Shaping a nanobody against a cyanobacterial NUDIX hydrolase

The target was a NUDIX hydrolase from Cyanophyceae, or possibly one domain of it: MPIQVAIAILCQDNQFLMQLRDNIPEIIYPGHWAFFGGHLELEEPPAAAVRRELAEEIGHVPSQLSLFKSYDDDHVIRHVFYAPLTVSIDALELNEGWDMGFFTLEDVHRGDRYSERAGKVCPLGALHQQILLDFWEHNRLLG

The starting design was a nanobody of 112 residues: EVQLVESGGGLVQAGGSLRLSCVASGITIRNAEMAWYRQPPGNERDWVATIYLRSSNYADSVKGRFTVSRDNAKNTLYLQMNSLEPEDTATYYCWDVGRKIWGQGTLVTVSS

A model of the two together, with the target as the first chain:
Amino acid sequence: MPIQVAIAILCQDNQFLMQLRDNIPEIIYPGHWAFFGGHLELEEPPAAAVRRELAEEIGHVPSQLSLFKSYDDDHVIRHVFYAPLTVSIDALELNEGWDMGFFTLEDVHRGDRYSERAGKVCPLGALHQQILLDFWEHNRLLG
Amino acid sequence: EVQLVESGGGLVQAGGSLRLSCVASGITIRNAEMAWYRQPPGNERDWVATIYLRSSNYADSVKGRFTVSRDNAKNTLYLQMNSLEPEDTATYYCWDVGRKIWGQGTLVTVSS
């Protein structure tokens, strides 16, 4: 069975809330902006997994999460959900990671964003960039 | 077994160009997130570029000079390096991000 993860695109004011991962050489995407989310537990539905991970990582779970798309690279299946973020970033608790911040579409295209906590510009991974661009294109076509 | 094998490194004068190749076996890279890293002598590995499907991104130090690409038919990842500078001297590694698999590296030396 492939590894399965569930991740979330959290939208507010046409921006996307991302997590800056710790700059530790042993983790995936060290020092890069990434989605909130994580691995599915045994027999756990993807929607339940993303809700559990959001509760753990930022202390907030949007009331409705919709599946956007699943990305399969023959090793990992990434179930990508999206939701409007209806609370201020100040109401969130960052319980995992180095920083969090909103990406504009311009930031997504540029592929980086300054992190106040890291004191420097940090990159967005190509996978995360592609998924956000796919999501933006899908939503633009739907209205 | 999955294997990533880099080639194309060598000695080049500043301002020159090189193209690195990374041939993958045991996996198909078409849908994989792939990256290039480099390790300058006596330093840690630094991220250089990442590619996934139609998106690519680059470290600021190489943006505009380096281009990552792939040929899915040859299952090969490329790094085109232009306008090389002595600071680009490093061992360059191919990296499968999701599988956490490194290649063996190829040395690039840029002389002034």

All structures and outcomes were computed rather than measured, with changes in binding reflecting how a structure predictor judged each interface. Numbering runs sequentially along each chain, not by an antibody scheme, and residues belong to the binder unless marked as the target's.

In the starting model, CDR2 lay against a helical stretch of the target. T50, Y52, L53 and S55 between them covered target A126, L127, Q129 and Q130, while R54 paired with target D134 and N57 hydrogen-bonded to the target backbone. In CDR1, N31 touched target D73, and E33 bonded to target Y29 and the backbone of target A126 and L127. CDR3 set V97 against target I28 and Y29, and R99 against target H75. From the framework, W47 rested on target H32 and P123, and K63 paired with target D112, which also lay near the like-charged D60.

1. The first mutant, A32K+G98S, changed a CDR1 alanine that grazed target D73 and a CDR3 glycine that grazed target I28 and H75. It was predicted to bind more tightly than the start and became the working design. K32 lay against target D73, bonded to its backbone and formed a salt bridge with target D74, while S98 hydrogen-bonded to target D73. N31 gained bonds to the target D72 backbone and target D74, though E33 lost its bond to target A126. A positive charge and a hydroxyl probably suited this acidic loop, but their contributions could not be separated.

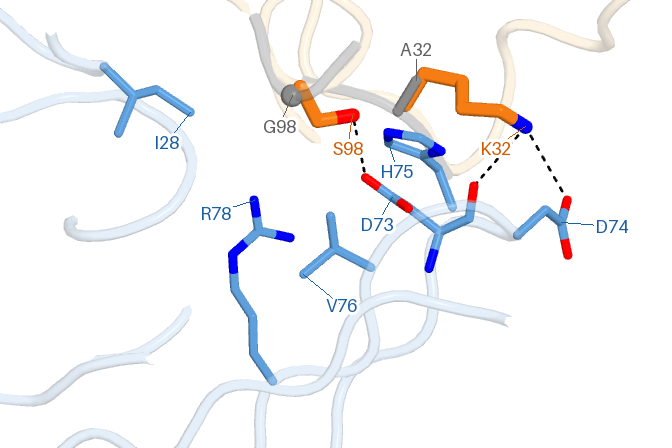
A32K+G98S is shown near target I28, D73, D74 and H75, with old side chains gray, new ones orange and target residues blue. Dashes in these pictures mark polar contacts in a single prediction; the text goes by what most predictions agree on, which may be fewer bonds.

2. R54Q replaced the CDR2 arginine that paired with target D134 and contacted target Q130. Introducing it left the predicted affinity about the same, and it was not kept. Q54 lost the salt bridge but retained the bond from its backbone to target Q130 and added one from its side chain, which may have compensated.

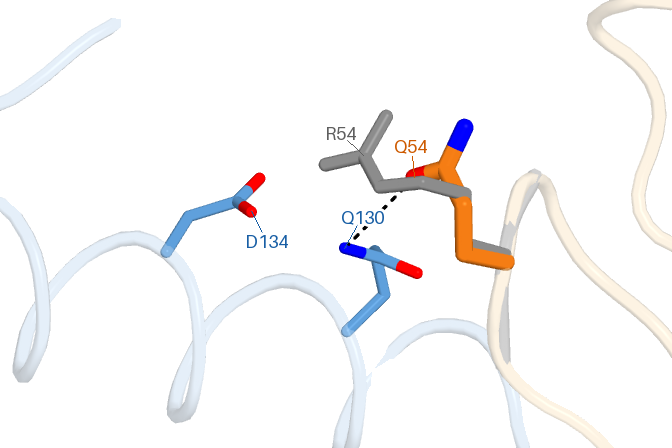
R54Q is shown beside target Q130 and D134.

3. K32Y+S56Q altered the lysine engaging target D73 and D74, and a CDR2 serine that brushed target A126 and Q129. Once both were introduced, the modelled interaction weakened sharply, so the working design stood. The mutant could not be placed reliably on the target. Losing the charge beside the acidic loop was a plausible cause, though S56Q may have contributed.

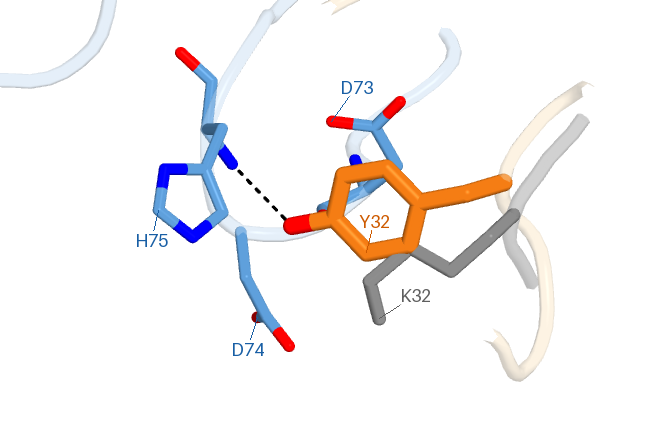
K32Y is shown with target D73, D74 and H75.

4. V97L+S98G enlarged the CDR3 valine resting on target I28 and Y29 and removed the hydroxyl bonded to target D73. Incorporating the pair was predicted to reduce affinity greatly, and it was dropped. L97 retained only target Y29, and G98 merely skimmed target H75. K32 also lost its salt bridge, and Y52 a contact with target Y71. A looser hold on the acidic loop, a poorly fitting leucine, or both could have been responsible.

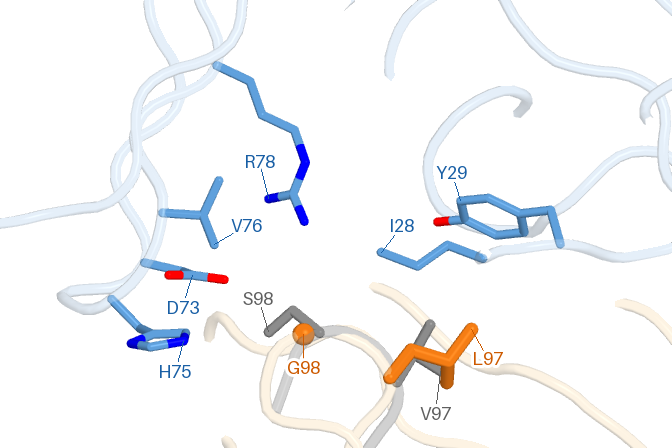
V97L+S98G is shown among target I28, Y29, D73 and H75.

5. In CDR2, T50V+N57F replaced the threonine against target A126 and the asparagine bonded to the backbone of target G111 and L124. The computed outcome was a much less stable complex, and neither substitution was kept. No dependable binding geometry emerged. Neither new side chain could form ordinary hydrogen bonds, and the phenyl ring may have been too bulky beside the target backbone.

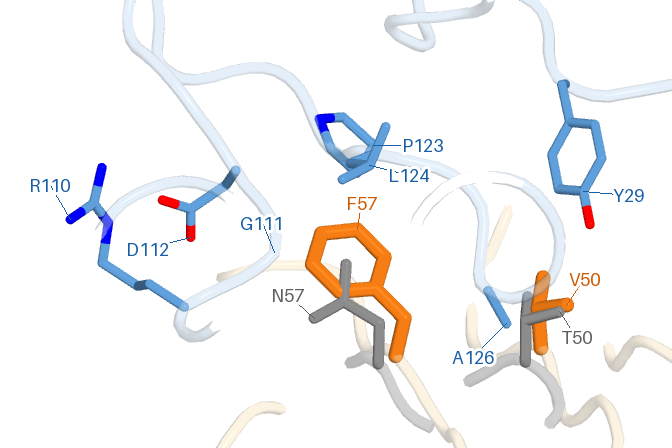
T50V+N57F is shown near target G111, P123, L124 and A126.

6. M34I changed a CDR1 residue that had no lasting contact with the target. This mutant was predicted to bind more tightly than the working design and replaced it. I34 made no lasting contact either, while N31 lost touch with target D73 and Y52 with target Y71. The contacts did not explain the gain, although an effect on how CDR1 was supported was conceivable.

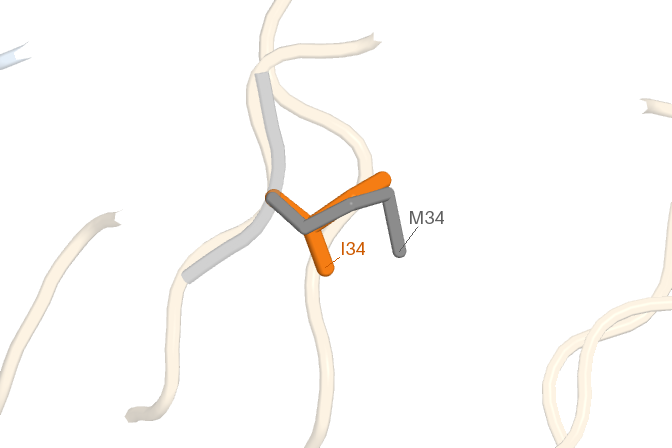
M34I is shown with no target residue close enough to draw.

7. R54K+V97R exchanged the arginine that bonded to target Q130 and D134 and the valine lying on target Y29. Introducing them greatly decreased the predicted affinity, and they were discarded. The model found no trustworthy placement. A long, charged side chain may have been ill suited to the valine's nonpolar contact, but the lysine's effect was not isolated.

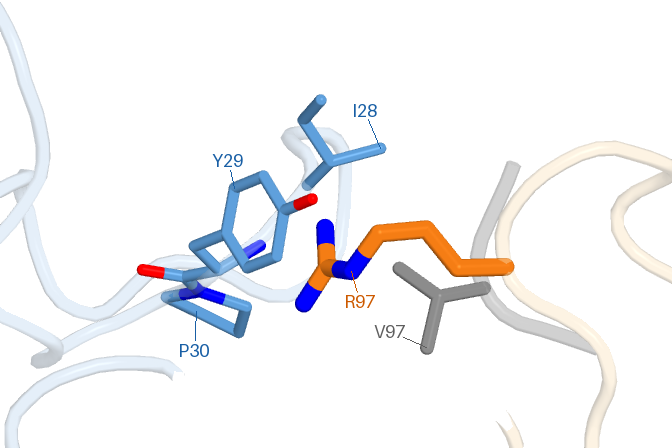
V97R is shown near target I28, Y29 and P30, with the mutant laid onto the earlier pose.

8. L53M replaced the CDR2 leucine leaning on target Q130. With methionine in place, the modelled interaction persisted essentially unaltered, and the working design kept leucine. M53 touched the same glutamine, suggesting that either aliphatic side chain could supply this contact.

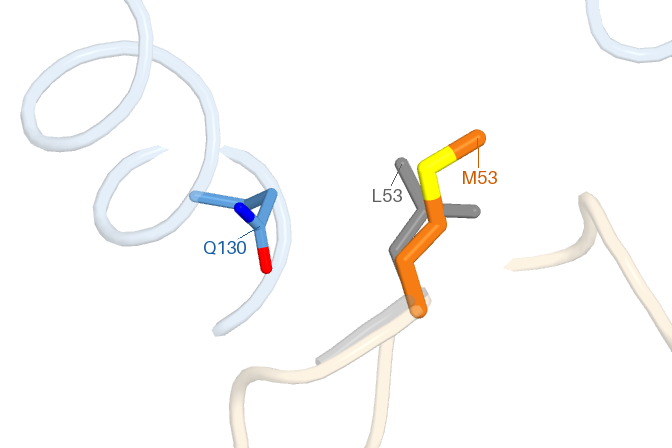
L53M is shown beside target Q130.

9. I51M changed a CDR2 isoleucine that only just reached target A126. Incorporating it was predicted to make little difference to affinity, and it was not adopted. M51 made the same glancing contact, so this side chain probably contributed little directly to the interface.

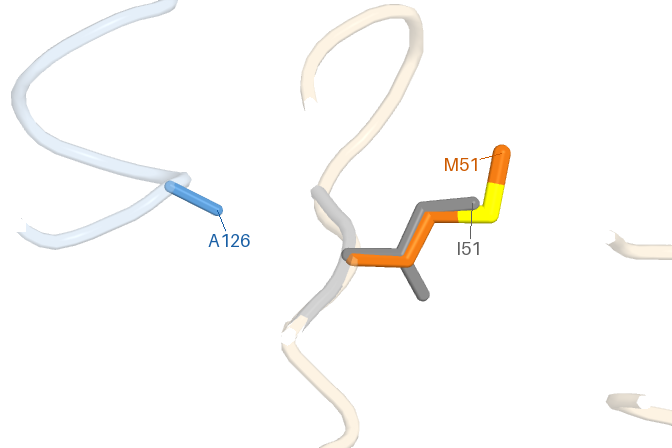
I51M is shown beside target A126.

10. S55N enlarged a CDR2 serine that nestled against target Q129 and Q130, bonding to the latter through both backbone and side chain. The result was a strongly destabilized complex in the prediction, and serine stayed. N55 kept the packing and a side-chain bond, but its backbone bond to target Q130 disappeared. The larger amide probably kept the loop from seating as closely on the helix.

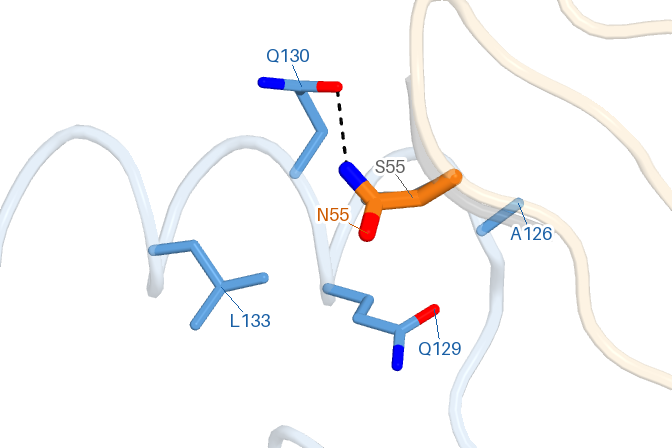
S55N is shown with target A126, Q129, Q130 and L133.

11. K32I+Y52F replaced the lysine at target D73 and D74 and took the hydroxyl off the tyrosine covering target A126, L127 and Q130. The mutant was predicted to bind less tightly than the working design and was set aside. F52 preserved the ring's contacts, and R99 gained a bond to the target D73 backbone, but I32 scarcely reached that aspartate. Loss of the lysine's salt bridge and hydrogen bond seemed the likelier cause, though neither substitution was tested alone.

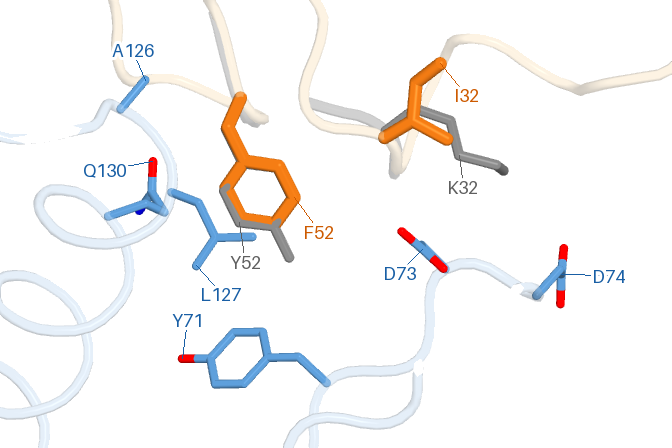
K32I+Y52F is shown with target D73, D74, A126, L127 and Q130.

12. N31H+R99K changed the CDR1 asparagine bonded to the target D72 backbone and the CDR3 arginine lying against target H75. Introducing both cut the expected affinity severely, and neither was retained. H31 lost the bond and only brushed target D72 and D73, whereas K99 still met target H75. The K32 salt bridge moved from target D74 to D73, suggesting a disturbed fit along the acidic loop.

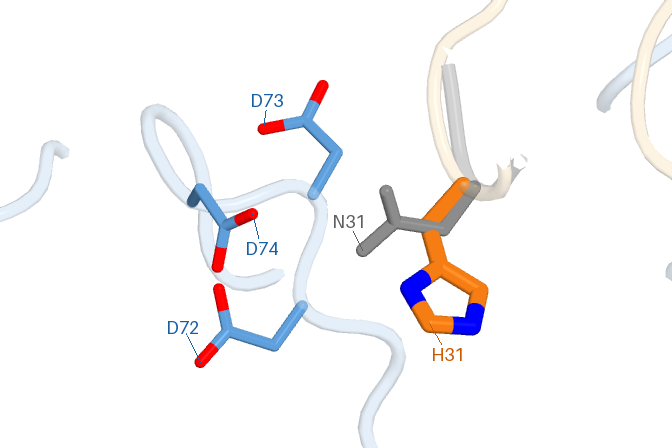
N31H is shown beside target D72, D73 and D74.

13. Y52L+N57H replaced the ring on target A126, L127 and Q130 and the asparagine bonded to target G111 and L124. Once they were in place, the predicted interaction became far weaker, and the working design was unchanged. The binder's position was too uncertain to assign contacts. Leucine may have covered the helix poorly, or histidine may have crowded the neighboring target backbone.

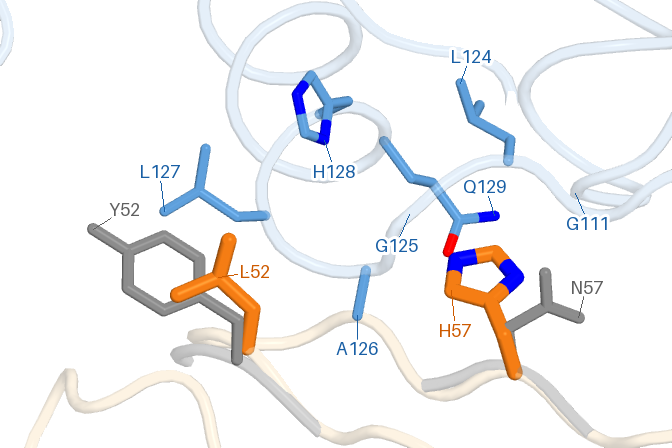
Y52L+N57H is shown near target G111, L124, A126 and L127, with the mutant laid onto the earlier pose.

14. E33L+Y52D altered the glutamate bonded to target Y29 and the target L127 backbone, together with that same tyrosine on the helix. Incorporating them was computed to lower affinity steeply, and they were rejected. No reliable arrangement was found. Leucine could not reproduce the glutamate's hydrogen bonds, and aspartate would bring a charge to a largely nonpolar patch, so either could have hurt.

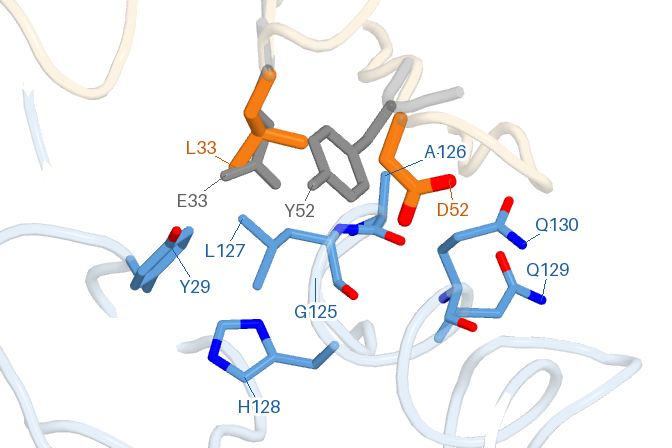
E33L+Y52D is shown near target Y29, A126, L127 and Q130, with the mutant laid onto the earlier pose.

15. L53F+R54L changed adjacent CDR2 residues that both contacted target Q130, the arginine also pairing with target D134. The predicted outcome was a greatly destabilized complex, and the pair was not carried forward. The binder shifted, neither new residue held a steady contact, and N57 came away from target G111. This more hydrophobic loop tip apparently fitted the polar part of the helix poorly.

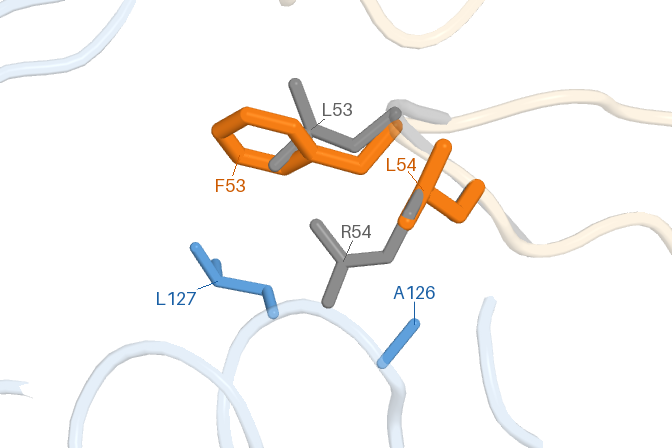
L53F+R54L is shown near target A126 and L127, with the earlier binder laid onto the mutant's pose.

16. N57S+K100Q shortened the asparagine bonded to the backbone of target G111 and L124 and neutralized a CDR3 lysine that grazed target E26 and I28. This mutant was predicted to bind more tightly and became the working design. S57 only skimmed target L124, G125 and A126, and Q100 target I28, but S55 gained a contact with target A126 and a hydrogen bond to target Q129. The smaller residue may have let CDR2 settle onto the helix, though K100Q could have shared the credit.

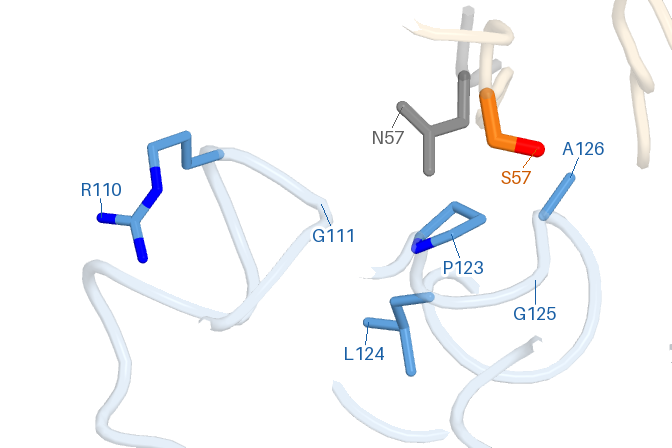
N57S is shown with target G111, L124, G125 and A126.

17. S57D+R99N replaced the serine lightly touching target L124 to A126 and the arginine that rested on target H75 and now bonded to the target D74 backbone. Introducing them decreased the predicted affinity greatly, and they were not kept. D57 made only marginal contacts, and N99 bonded to target H75 instead of D74. W47 left target H32 and P123, the K32 salt bridge switched to target D73, and N31 regained contact there. An unpaired charge at position 57 or the shorter reach at 99 may have unsettled the wider interface.

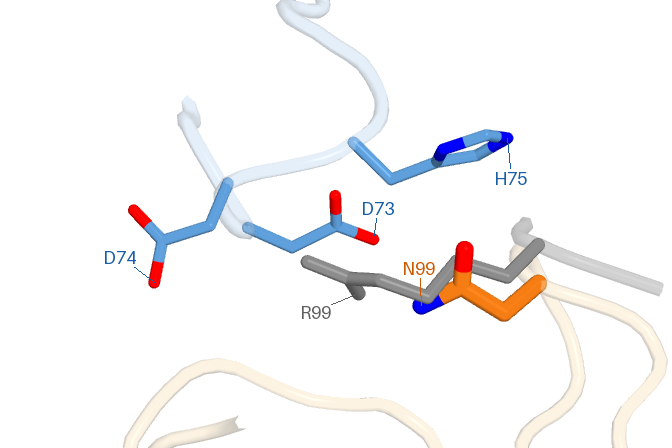
R99N is shown beside target D73, D74 and H75.

The best design overall carried A32K+M34I+N57S+G98S+K100Q. It had a confidently modelled interface and was predicted to bind far more tightly than the start.

Its sequence was: EVQLVESGGGLVQAGGSLRLSCVASGITIRNKEIAWYRQPPGNERDWVATIYLRSSSYADSVKGRFTVSRDNAKNTLYLQMNSLEPEDTATYYCWDVSRQIWGQGTLVTVSS

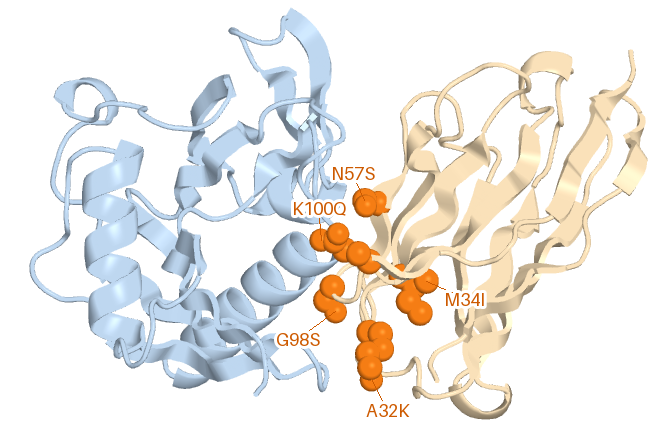
The whole final complex is shown with the target pale blue, the binder pale orange and side chains that differ from the start as orange spheres.

At the target's acidic stretch, D72 to D74, the predictions favored hydrogen-bond donors and positive charge, supplied by N31, K32, S98 and R99. At target Y29 they favored the hydrogen-bonding E33 beside a compact, nonpolar V97. On the target helix they favored an aromatic ring at position 52 over target A126 and L127, with T50 alongside, and a small serine at 55 bonding to target Q129 and Q130. Framework residues W47 and K63 completed the interface but were never varied.

The predictions allowed leucine or methionine at 53, and arginine or glutamine at 54, where the backbone bond to target Q130 survived into the final model and the salt bridge did not. They also preferred isoleucine at 34, which lacked a steady target contact, and serine at 57 together with glutamine at 100. The clearest substitution to avoid was asparagine at 55. On the less certain evidence of paired substitutions, the predictions also disfavored removing the charge at 32 or 33, losing the ring at 52, enlarging 97, placing a ring or an acid at 57, and filling both 53 and 54 with large hydrophobic side chains.